# Reading replacements in a minibinder against a rhodanese-related sulfurtransferase

The target is a rhodanese-related sulfurtransferase from Betaproteobacteria.

Target sequence: MPVQALSTAFANGAAPSRHAGAQASSAPAPSATTSHPILERARATAQAQGTPYAGGVTPKEAWELFSSGAAALVDVRTAEERKFVGHVPETLHVAWATGTALNRNPRFVKELEAKVKKDQPVLLLCRSGKRSALAAEAAAKAGFTQVFNILEGFEGDLDEQQQRGALGGWRHAALPWVQD

Starting binder sequence: MEIEFKNFTFLVKINKMKPGKWTVYARVKVKESPEKWEEKLKEMAEVLREKFGKRVKMQMNLKQGKVWYNVHDLTEKEAKEAEKLLIELAKKLQ

Computed backbone of the complex, before any changes:
Amino acid sequence: MPVQALSTAFANGAAPSRHAGAQASSAPAPSATTSHPILERARATAQAQGTPYAGGVTPKEAWELFSSGAAALVDVRTAEERKFVGHVPETLHVAWATGTALNRNPRFVKELEAKVKKDQPVLLLCRSGKRSALAAEAAAKAGFTQVFNILEGFEGDLDEQQQRGALGGWRHAALPWVQD
Amino acid sequence: MEIEFKNFTFLVKINKMKPGKWTVYARVKVKESPEKWEEKLKEMAEVLREKFGKRVKMQMNLKQGKVWYNVHDLTEKEAKEAEKLLIELAKKLQ
């Protein structure tokens, strides 16, 4: 798992202007769009740890990136989870697995390519961060160069009482979500 | 709830959590010329901050014409007050 400092004080580097990365649109913006400090820190950590995709971000970091337009956010949970557990408003959906058996979606990469560019920063969200790490690895193998995992996911990990939400996650972080 | 106004759509939602940890979020999506609304949308956040202080977060994406407001760490009573204030501010915005 990538280890990330709790403080942005460790975000280091030659990150130029965040303004160049803020062109988040379908238009290509190659070298000038790479420099959001959150993404630079995530990439540095992933490189040091040998992570097979671009890196991990916390839910609060993901919200800042998504709501400012610096990255796309793709929910990789099932349609049922989005509807009944809740979801982040106005995000994309590409299921990593489907059905109650959670069978791998063989079209995941094709569906992702239809919605986001391979050189675009994209953040993948699942329940606890585990499915989305697998999805990020699959996307990276398929040529996505800026795919990141949202650590902790939407609901977070189970605690000692077999309940989610106390140890982390999107909802634990008090970020926007909707249900139904 | 989502409300259609003349110049924008407005979404507001209370997320019920543990006591003292409720959140309210809102999104304004401007239909046309979002840059002309930027200062009014920032002023909305400042009005919220006068009541709720640092518990107010705002994020703006002018290219897409979207602004989100998030008010966190609220009691149930405060969440209902924040929702009401956000609705009042949205009505004044149009």
């Amino acid at each position: 798992m990538p280890v990330q400092a709790l403080s942005t004080a460790f975000a280091n580097g030659a990150a130029p202007s965040r303004h160049a990365g803020a062109q988040a649109s379908s238009a290509p913006a190659p070298s000038a769009t790479t420099s959001h400090p959150i993404l630079e820190r995530a990439r540095a950590t992933a490189q040091a740890q040998g992570t097979p995709y671009a890196g991990g971000v916390t839910p609060k970091e993901a919200w800042e990136l998504f709501s400012s337009g610096a990255a796309a956010l793709v929910d990789v949970r099932t349609a049922e989870e989005r509807k009944f557990v809740g979801h982040v408003p106005e995000t994309l959906h590409v299921a990593w697995a489907t059905g109650t058996a959670l069978n791998r979606n063989p079209r995941f990469v094709k569906e992702l390519e239809a919605k986001v560019k391979k050189d675009q920063p994209v953040l993948l969200l699942c329940r606890s961060g585990k499915r989305s790490a697998l999805a990020a690895e699959a996307a990276a193998k398929a040529g996505f160069t800026q795919v990141f995992n949202i650590l902790e996911g939407f609901e977070g990990d189970l605690d000692e009482q077999q309940q989610r939400g106390a140890l982390g996650g999107w909802r634990h972080a008090a970020l926007p979500w909707v249900q139904d | 709830m989502e409300i259609e106004f003349k110049n924008f759509t407005f979404l507001v939602k209370i997320n019920k959590m543990k006591p003292g940890k409720w959140t309210v979020y809102a999104r304004v999506k401007v239909k046309e010329s979002p840059e002309k609304w930027e200062e009014k949308l920032k002023e909305m956040a400042e009005v919220l901050r006068e009541k709720f202080g640092k518990r107010v977060k705002m994020q703006m994406n002018l290219k897409q014409g979207k602004v989100w407001y998030n008010v966190h760490d609220l009691t149930e009573k405060e969440a209902k007050e924040a929702e009401k204030l956000l609705i009042e501010l949205a009505k004044k915005l149009q």

Every structure and effect described here is a computational prediction rather than a measurement.

## 1. Asn15Phe/Gln59Asn

Following Asn15Phe/Gln59Asn, predicted binding is reduced. In the starting binder, Asn15 on strand 2 rests against target Trp177 and hydrogen-bonds to its backbone, while Gln59 on strand 4 touches target Ser67. Phenylalanine's side chain cannot make that hydrogen bond, but the mutant has no reliable docked structure, and the two effects cannot be separated. The starting design remains the incumbent, the best so far, on which the next mutant is built.

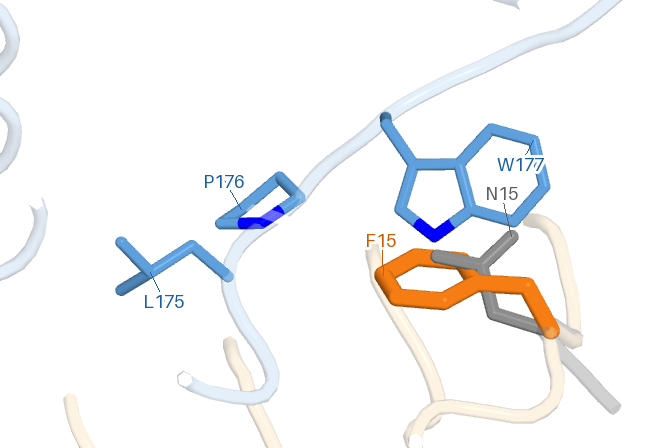
Asn15Phe laid onto the earlier pose, with the old side chain gray, the new one orange, and target Leu175, Pro176 and Trp177 blue. These views use one predicted model apiece and draw its polar contacts as dashes; some don't hold up in repeat predictions, and the text doesn't count them.

## 2. Trp68Val

In this binder, Trp68Val reduces predicted binding. Trp68, on binder strand 5, lies against target Trp63 and Ser67. With valine there, the binder cannot be placed with confidence. A short, branched side chain probably cannot cover the surface that the broad indole ring reaches. The incumbent keeps its tryptophan.

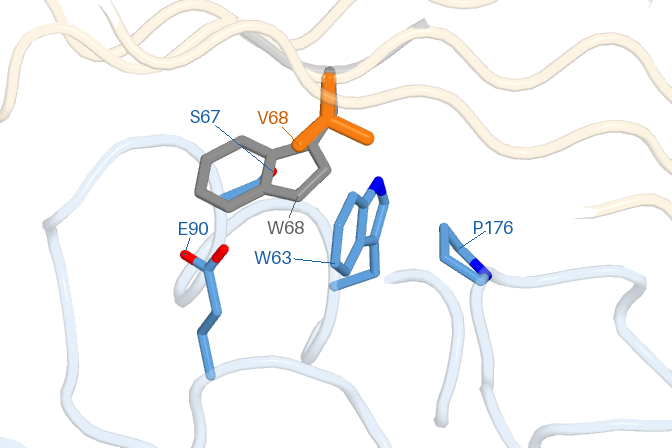
Trp68Val laid onto the earlier pose, with target Trp63, Ser67, Glu90 and Pro176.

## 3. Met17Tyr

As far as predicted binding goes, Met17Tyr is strongly beneficial. The methionine, in a binder loop, contacts target Arg171, whereas tyrosine contacts both Arg171 and Trp177. A flat aromatic ring plausibly suits these two neighbours, which each have a flat group of their own.

The binder also shifts. Its Asn15 and Asn61 gain hydrogen bonds to the target backbone at Gln179 and Ser67, respectively, while packing is lost between binder Arg27 and target Glu90 and between binder Asn61 and target Ser68. The benefit may therefore extend beyond the ring itself. This mutant becomes the incumbent.

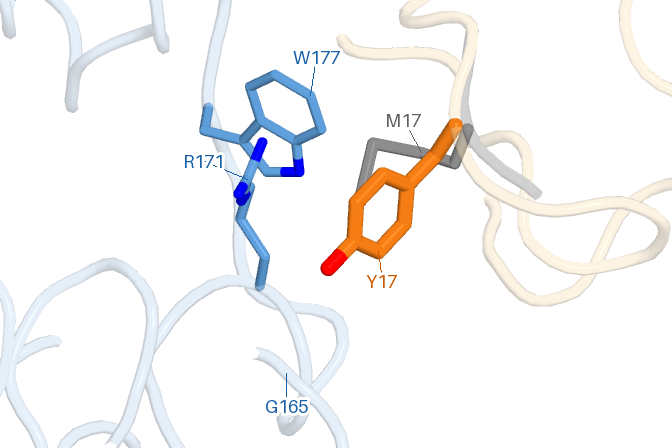
Met17Tyr with the old binder laid onto the new pose, beside target Gly165, Arg171 and Trp177.

## 4. Lys57Phe

Following Lys57Phe, modelled binding is greatly reduced. Lys57, on binder strand 4, has no consistent partner on the target. Phenylalanine finds one in target Ala174, but the binder moves and its Asn70 no longer packs against target Pro176. In this setting, the ring seems to gain its contact at the expense of the overall fit. The incumbent stands.

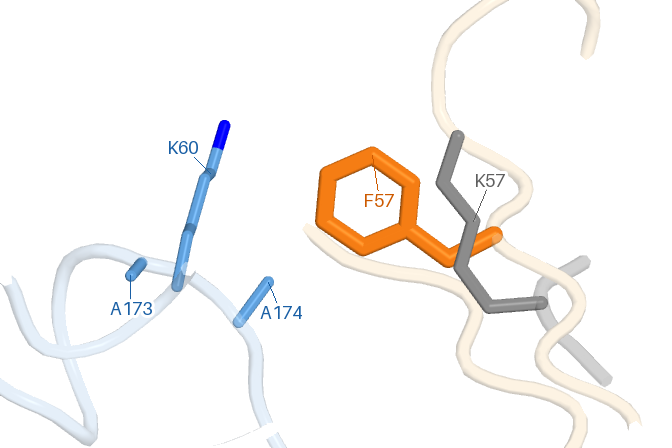
Lys57Phe with target Lys60, Ala173 and Ala174.

## 5. Lys18Leu

In this binder, Lys18Leu reduces computed binding. The lysine, in a binder loop, only grazes target Arg164, Gly165 and Ala166, and leucine makes no lasting contact. A long, flexible side chain ending in an amine may suit the polar backbone there better than a branched hydrocarbon does. Lysine is retained.

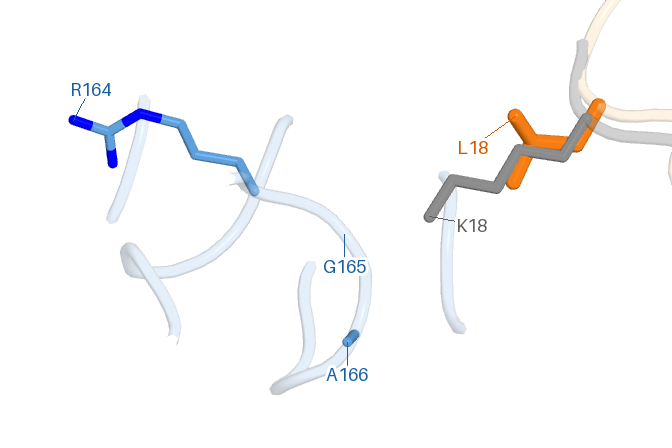
Lys18Leu with target Arg164, Gly165 and Ala166.

## 6. Asn15Met/Trp68Leu

For predicted binding, Asn15Met/Trp68Leu is highly detrimental. In the incumbent, Asn15 touches target Trp177 and hydrogen-bonds to the target backbone at Trp177 and Gln179, while binder Trp68 covers target Trp63 and Ser67. The mutant yields no dependable pose. It loses a hydrogen-bonding amide and a large ring together, and either loss could be responsible. Neither replacement is kept.

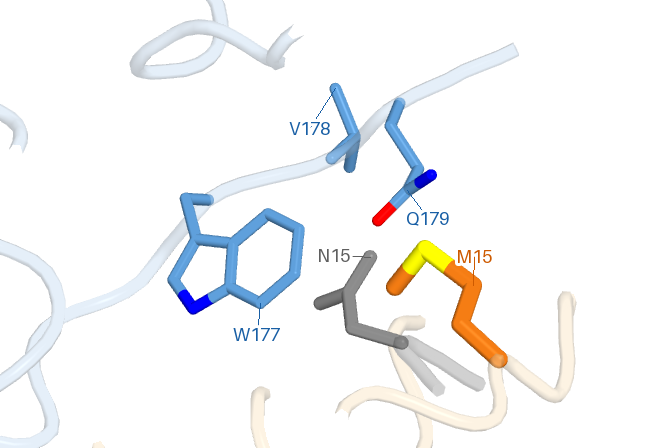
Asn15Met with target Trp177, Val178 and Gln179.

## 7. Tyr25Gln

Following Tyr25Gln, predicted binding falls sharply. Tyr25, on binder strand 3, sits against target Pro89, Pro176 and Val178, and without it the binder's placement becomes uncertain. Prolines and valine offer a nonpolar surface that complements an aromatic face, and a flexible, polar glutamine is probably a poor substitute. The incumbent is unchanged.

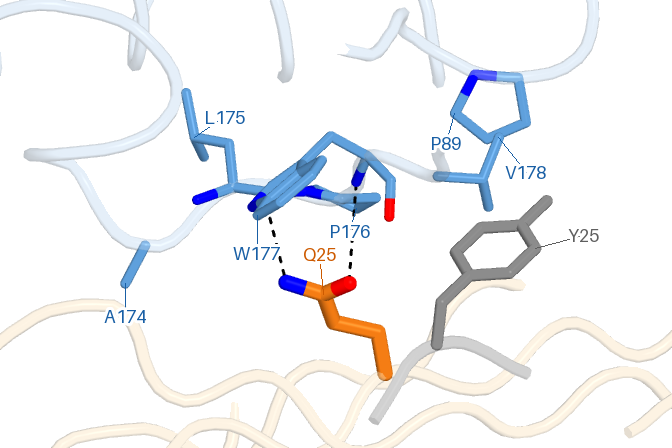
Tyr25Gln with target residues including Pro89, Pro176 and Val178.

## 8. Lys13Ser

In this binder, Lys13Ser is expected to reduce binding. Lys13, on binder strand 2, leans on target Val178 and hydrogen-bonds to the backbone of target Gln179. Serine merely brushes target Trp177 and Val178, which suggests that reach matters here.

The pose also changes. Binder Arg27, Asn61 and Trp68 gain packing, but binder Asn15 loses its bond to target Gln179, and binder Tyr17 and Gln59 part from target Trp177 and Trp63, respectively. The replacement is discarded.

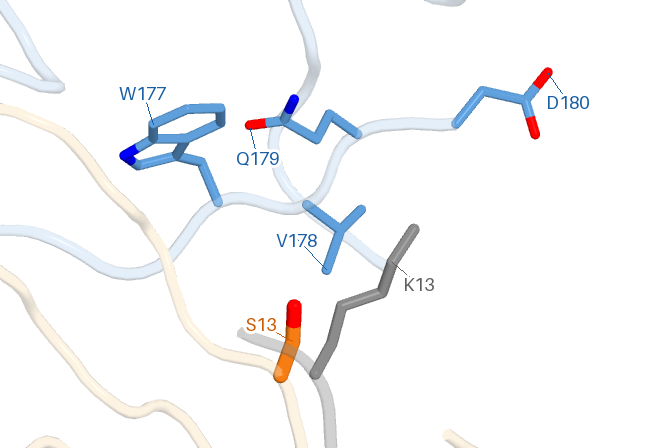
Lys13Ser with target Trp177, Val178, Gln179 and Asp180.

## 9. Gln59Met

As far as modelled binding goes, Gln59Met is very detrimental. Binder Gln59 contacts target Trp63 and Ser67, and methionine keeps both while adding target Glu64. Elsewhere, binder Asn61 gains contact with target Ser68, but binder Asn15 loses its hydrogen bond to target Gln179. A long nonpolar side chain may fit this partly polar spot badly, though the contacts do not fully explain so large a loss. The incumbent stays.

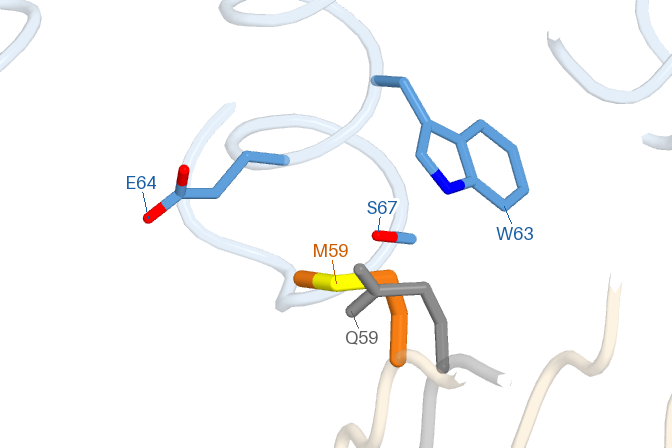
Gln59Met with target Trp63, Glu64 and Ser67.

## 10. Asn61Glu

Following Asn61Glu, computed binding is much weaker. Asn61, on binder strand 4, hydrogen-bonds to the backbone of target Ser67, and no trustworthy complex emerges with glutamate. Glutamate is longer, negatively charged and unable to donate a hydrogen bond, any of which could spoil a close approach to the backbone. Asparagine is retained.

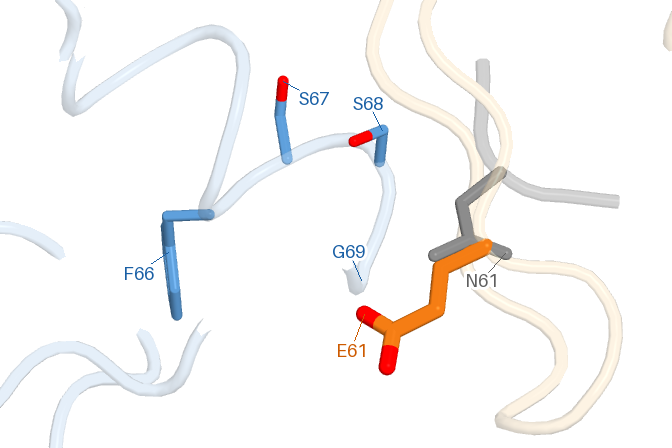
Asn61Glu with target Phe66, Ser67, Ser68 and Gly69.

## 11. Leu11Tyr

In this binder, Leu11Tyr boosts predicted binding. Leu11, on binder strand 2, makes no persistent target contact, while the longer tyrosine just reaches target Val178. Binder Asn61 also gains a hydrogen bond to the backbone of target Ser68. Since the direct contact is so light, some of the benefit may come from a subtle change in how the binder sits. This mutant is the new incumbent.

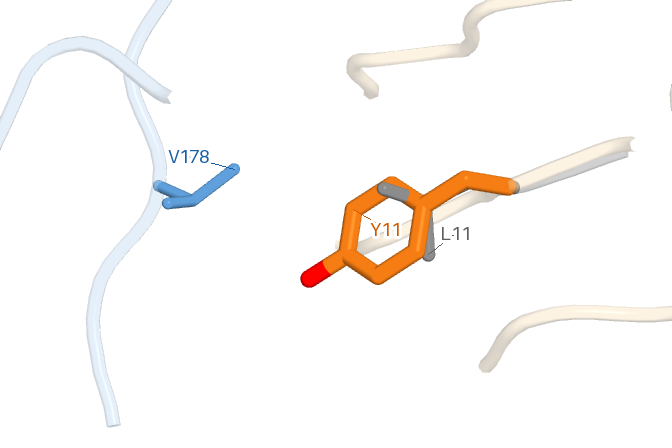
Leu11Tyr with target Val178.

## 12. Gln59Ser

For predicted binding, Gln59Ser is beneficial. The binder's glutamine rests against target Trp63 and Ser67. Serine gives up the Ser67 contact but still touches Trp63 and now hydrogen-bonds to it. Set beside the methionine result, this suggests that a compact side chain with a well-placed polar group is worth more here than a wider spread of contacts. Ser59 is carried forward in the new incumbent.

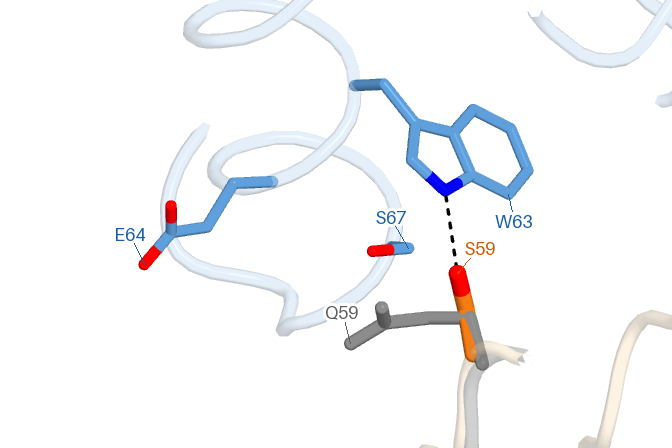
Gln59Ser with target Trp63, Glu64 and Ser67.

## 13. Arg49Lys

Following Arg49Lys, predicted binding is essentially unaltered. Position 49 lies on binder helix 1, where neither side chain engages the target consistently. Exchanging one positive residue for another away from the interface presumably changes little. The incumbent keeps arginine.

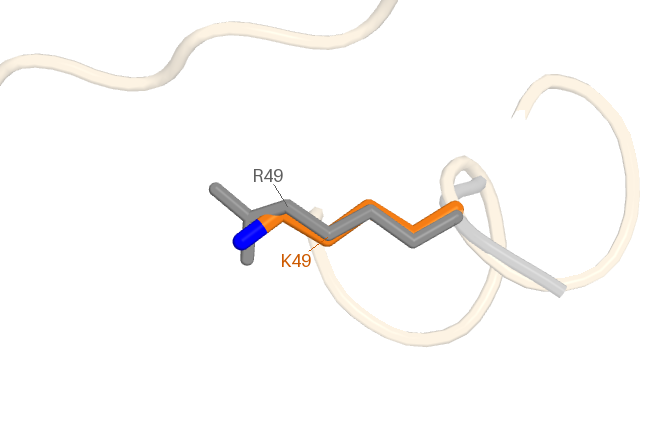
Arg49Lys, with no target residue close enough to be drawn.

## 14. Trp68Tyr

In this binder, Trp68Tyr reduces modelled binding. Tyrosine preserves the contacts with target Trp63 and Ser67, but the surrounding network changes. Binder Ser59 gains a hydrogen bond to target Ser67 while losing its packing against Trp63, and binder Arg27 gains packing against target Glu90. Two bonds to the target backbone disappear, from binder Lys18 to Arg164 and from binder Asn61 to Ser67.

Together with the valine result, this suggests that tryptophan's full size and shape help to position its neighbours. The incumbent stands.

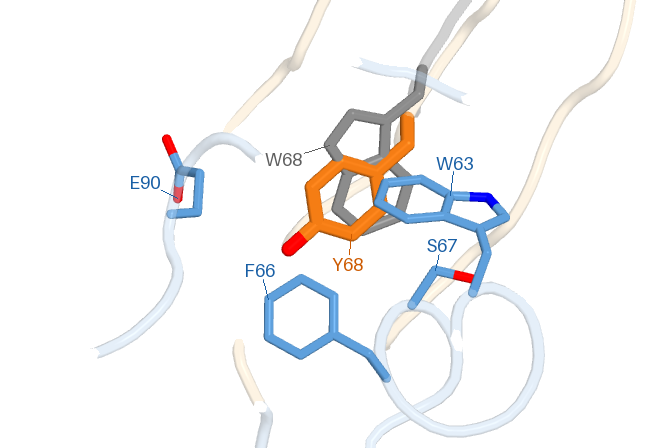
Trp68Tyr with target Trp63, Phe66, Ser67 and Glu90.

## 15. Lys54Ser

As far as computed binding goes, Lys54Ser is about neutral. Neither residue at this binder loop position holds a contact with the target, so the lysine's length and charge appear to contribute little. The replacement is not carried forward.

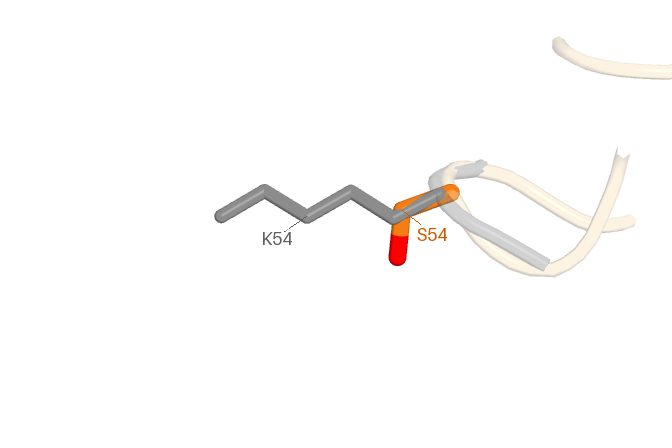
Lys54Ser, with no target residue near enough to be shown.

## 16. Leu41Ala/Lys57Phe

Following Leu41Ala/Lys57Phe, predicted binding is enhanced. In the incumbent, binder Lys57 lies close to target Lys60, bringing two positive charges together. Phenylalanine removes that pairing and nestles against target Trp63, Leu175 and Pro176, a nonpolar group well suited to a ring. Binder Asn70 gains packing and a backbone hydrogen bond with target Leu175, although binder Arg27 loses its salt bridge to target Glu90. Position 41, on binder helix 1, has no stable target contact before or after.

Compare mutant 4, where Lys57Phe alone meets target Ala174 and fares badly. The smaller Ala41 might let the binder accommodate the ring differently, but the binder has also acquired Tyr11 and Ser59 since then, so the reversal cannot be assigned to one replacement. Both replacements pass into the new incumbent.

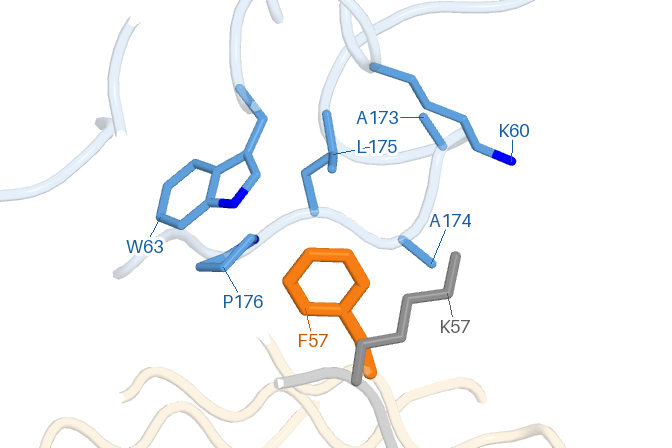
Lys57Phe with target residues including Lys60, Trp63, Leu175 and Pro176.

## 17. Asn61Gln

In this binder, Asn61Gln severely reduces predicted binding. Glutamine has the same amide group that binder Asn61 offers to the backbone of target Ser67, set one methylene farther out, yet the mutant has no well-defined placement. Because glutamate also fares badly, the extra length they share is a likelier problem than charge alone. The incumbent keeps asparagine.

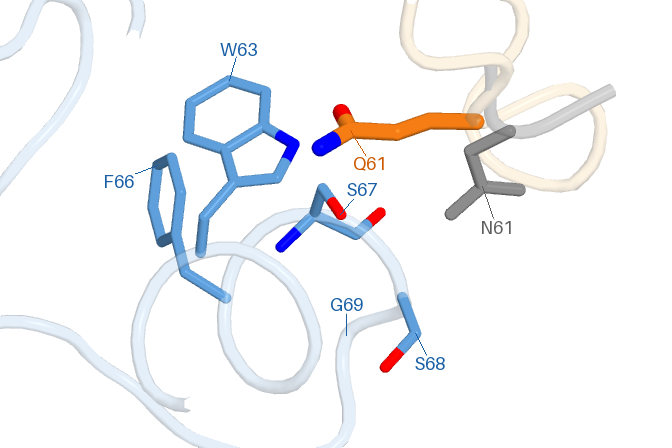
Asn61Gln laid onto the earlier pose, with target Trp63, Phe66, Ser67, Ser68 and Gly69.

## 18. Asn61Tyr/Asn70Phe

For modelled binding, Asn61Tyr/Asn70Phe is strongly detrimental. Binder Asn61 bonds to the target backbone at Ser67. Asn70, on binder strand 5, does so at Ala174 and Leu175 while touching target Leu175 and Pro176. The mutant cannot be docked convincingly. Exchanging two small amides for bulky rings probably removes these bonds and crowds the interface, though each replacement's share is unknown. Neither is adopted.

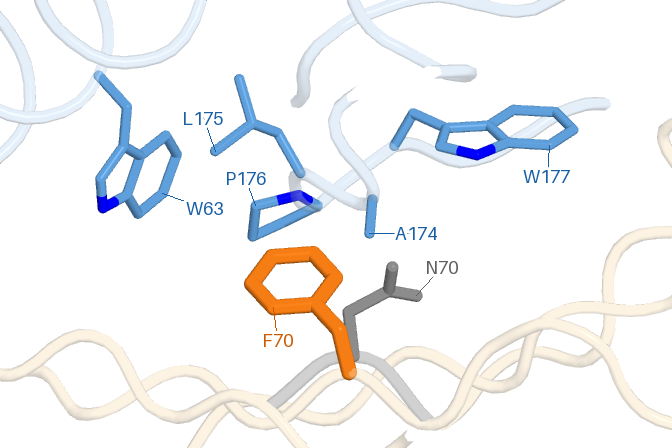
Asn70Phe laid onto the earlier pose, with target Trp63, Ala174, Leu175, Pro176 and Trp177.

## The final design

The best design overall is mutant 16. It carries Leu11Tyr/Met17Tyr/Leu41Ala/Lys57Phe/Gln59Ser, has a confidently modelled interface, and is predicted to bind far better than the starting design.

Final binder sequence: MEIEFKNFTFYVKINKYKPGKWTVYARVKVKESPEKWEEKAKEMAEVLREKFGKRVFMSMNLKQGKVWYNVHDLTEKEAKEAEKLLIELAKKLQ

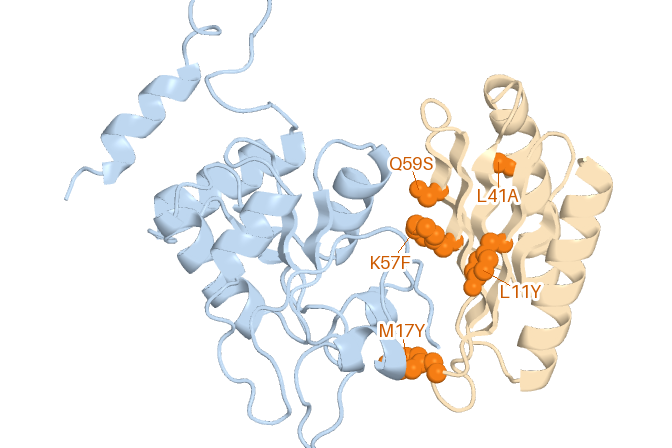
The whole final complex, with the target pale blue, the binder pale orange and the side chains that differ from the start as orange spheres.

## What this target wants from a binder

The predictions favor aromatic side chains against the target's tryptophans and prolines. Binder Tyr17 meets target Arg171 and Trp177, binder Tyr25 covers target Pro89, Pro176 and Val178, and binder Trp68 lies on target Trp63 and Ser67. Binder Tyr11 helps despite its light contact. Binder Phe57 is favored only in the setting that includes Ala41, where it reaches target Trp63, Leu175 and Pro176.

They also favor polar side chains of suitable length to hydrogen-bond with the target backbone: asparagines at binder positions 15, 61 and 70, and lysines at 13 and 18. The evidence for 15 and 70 is less direct, since both are replaced only in double mutants. At binder position 59, a small serine bonded to target Trp63 does best. Binder Lys66 forms a salt bridge with target Glu90 and binder His72 touches target Ala174, but their importance is untested.

On the binder, the predictions argue against shrinking Trp68, removing the ring of Tyr25, lengthening Asn61, shortening either backbone-binding lysine or placing methionine at 59. The replacements at 49 and 54 make little predicted difference. In general, a new contact appears most useful when it leaves the existing packing and backbone hydrogen bonds intact.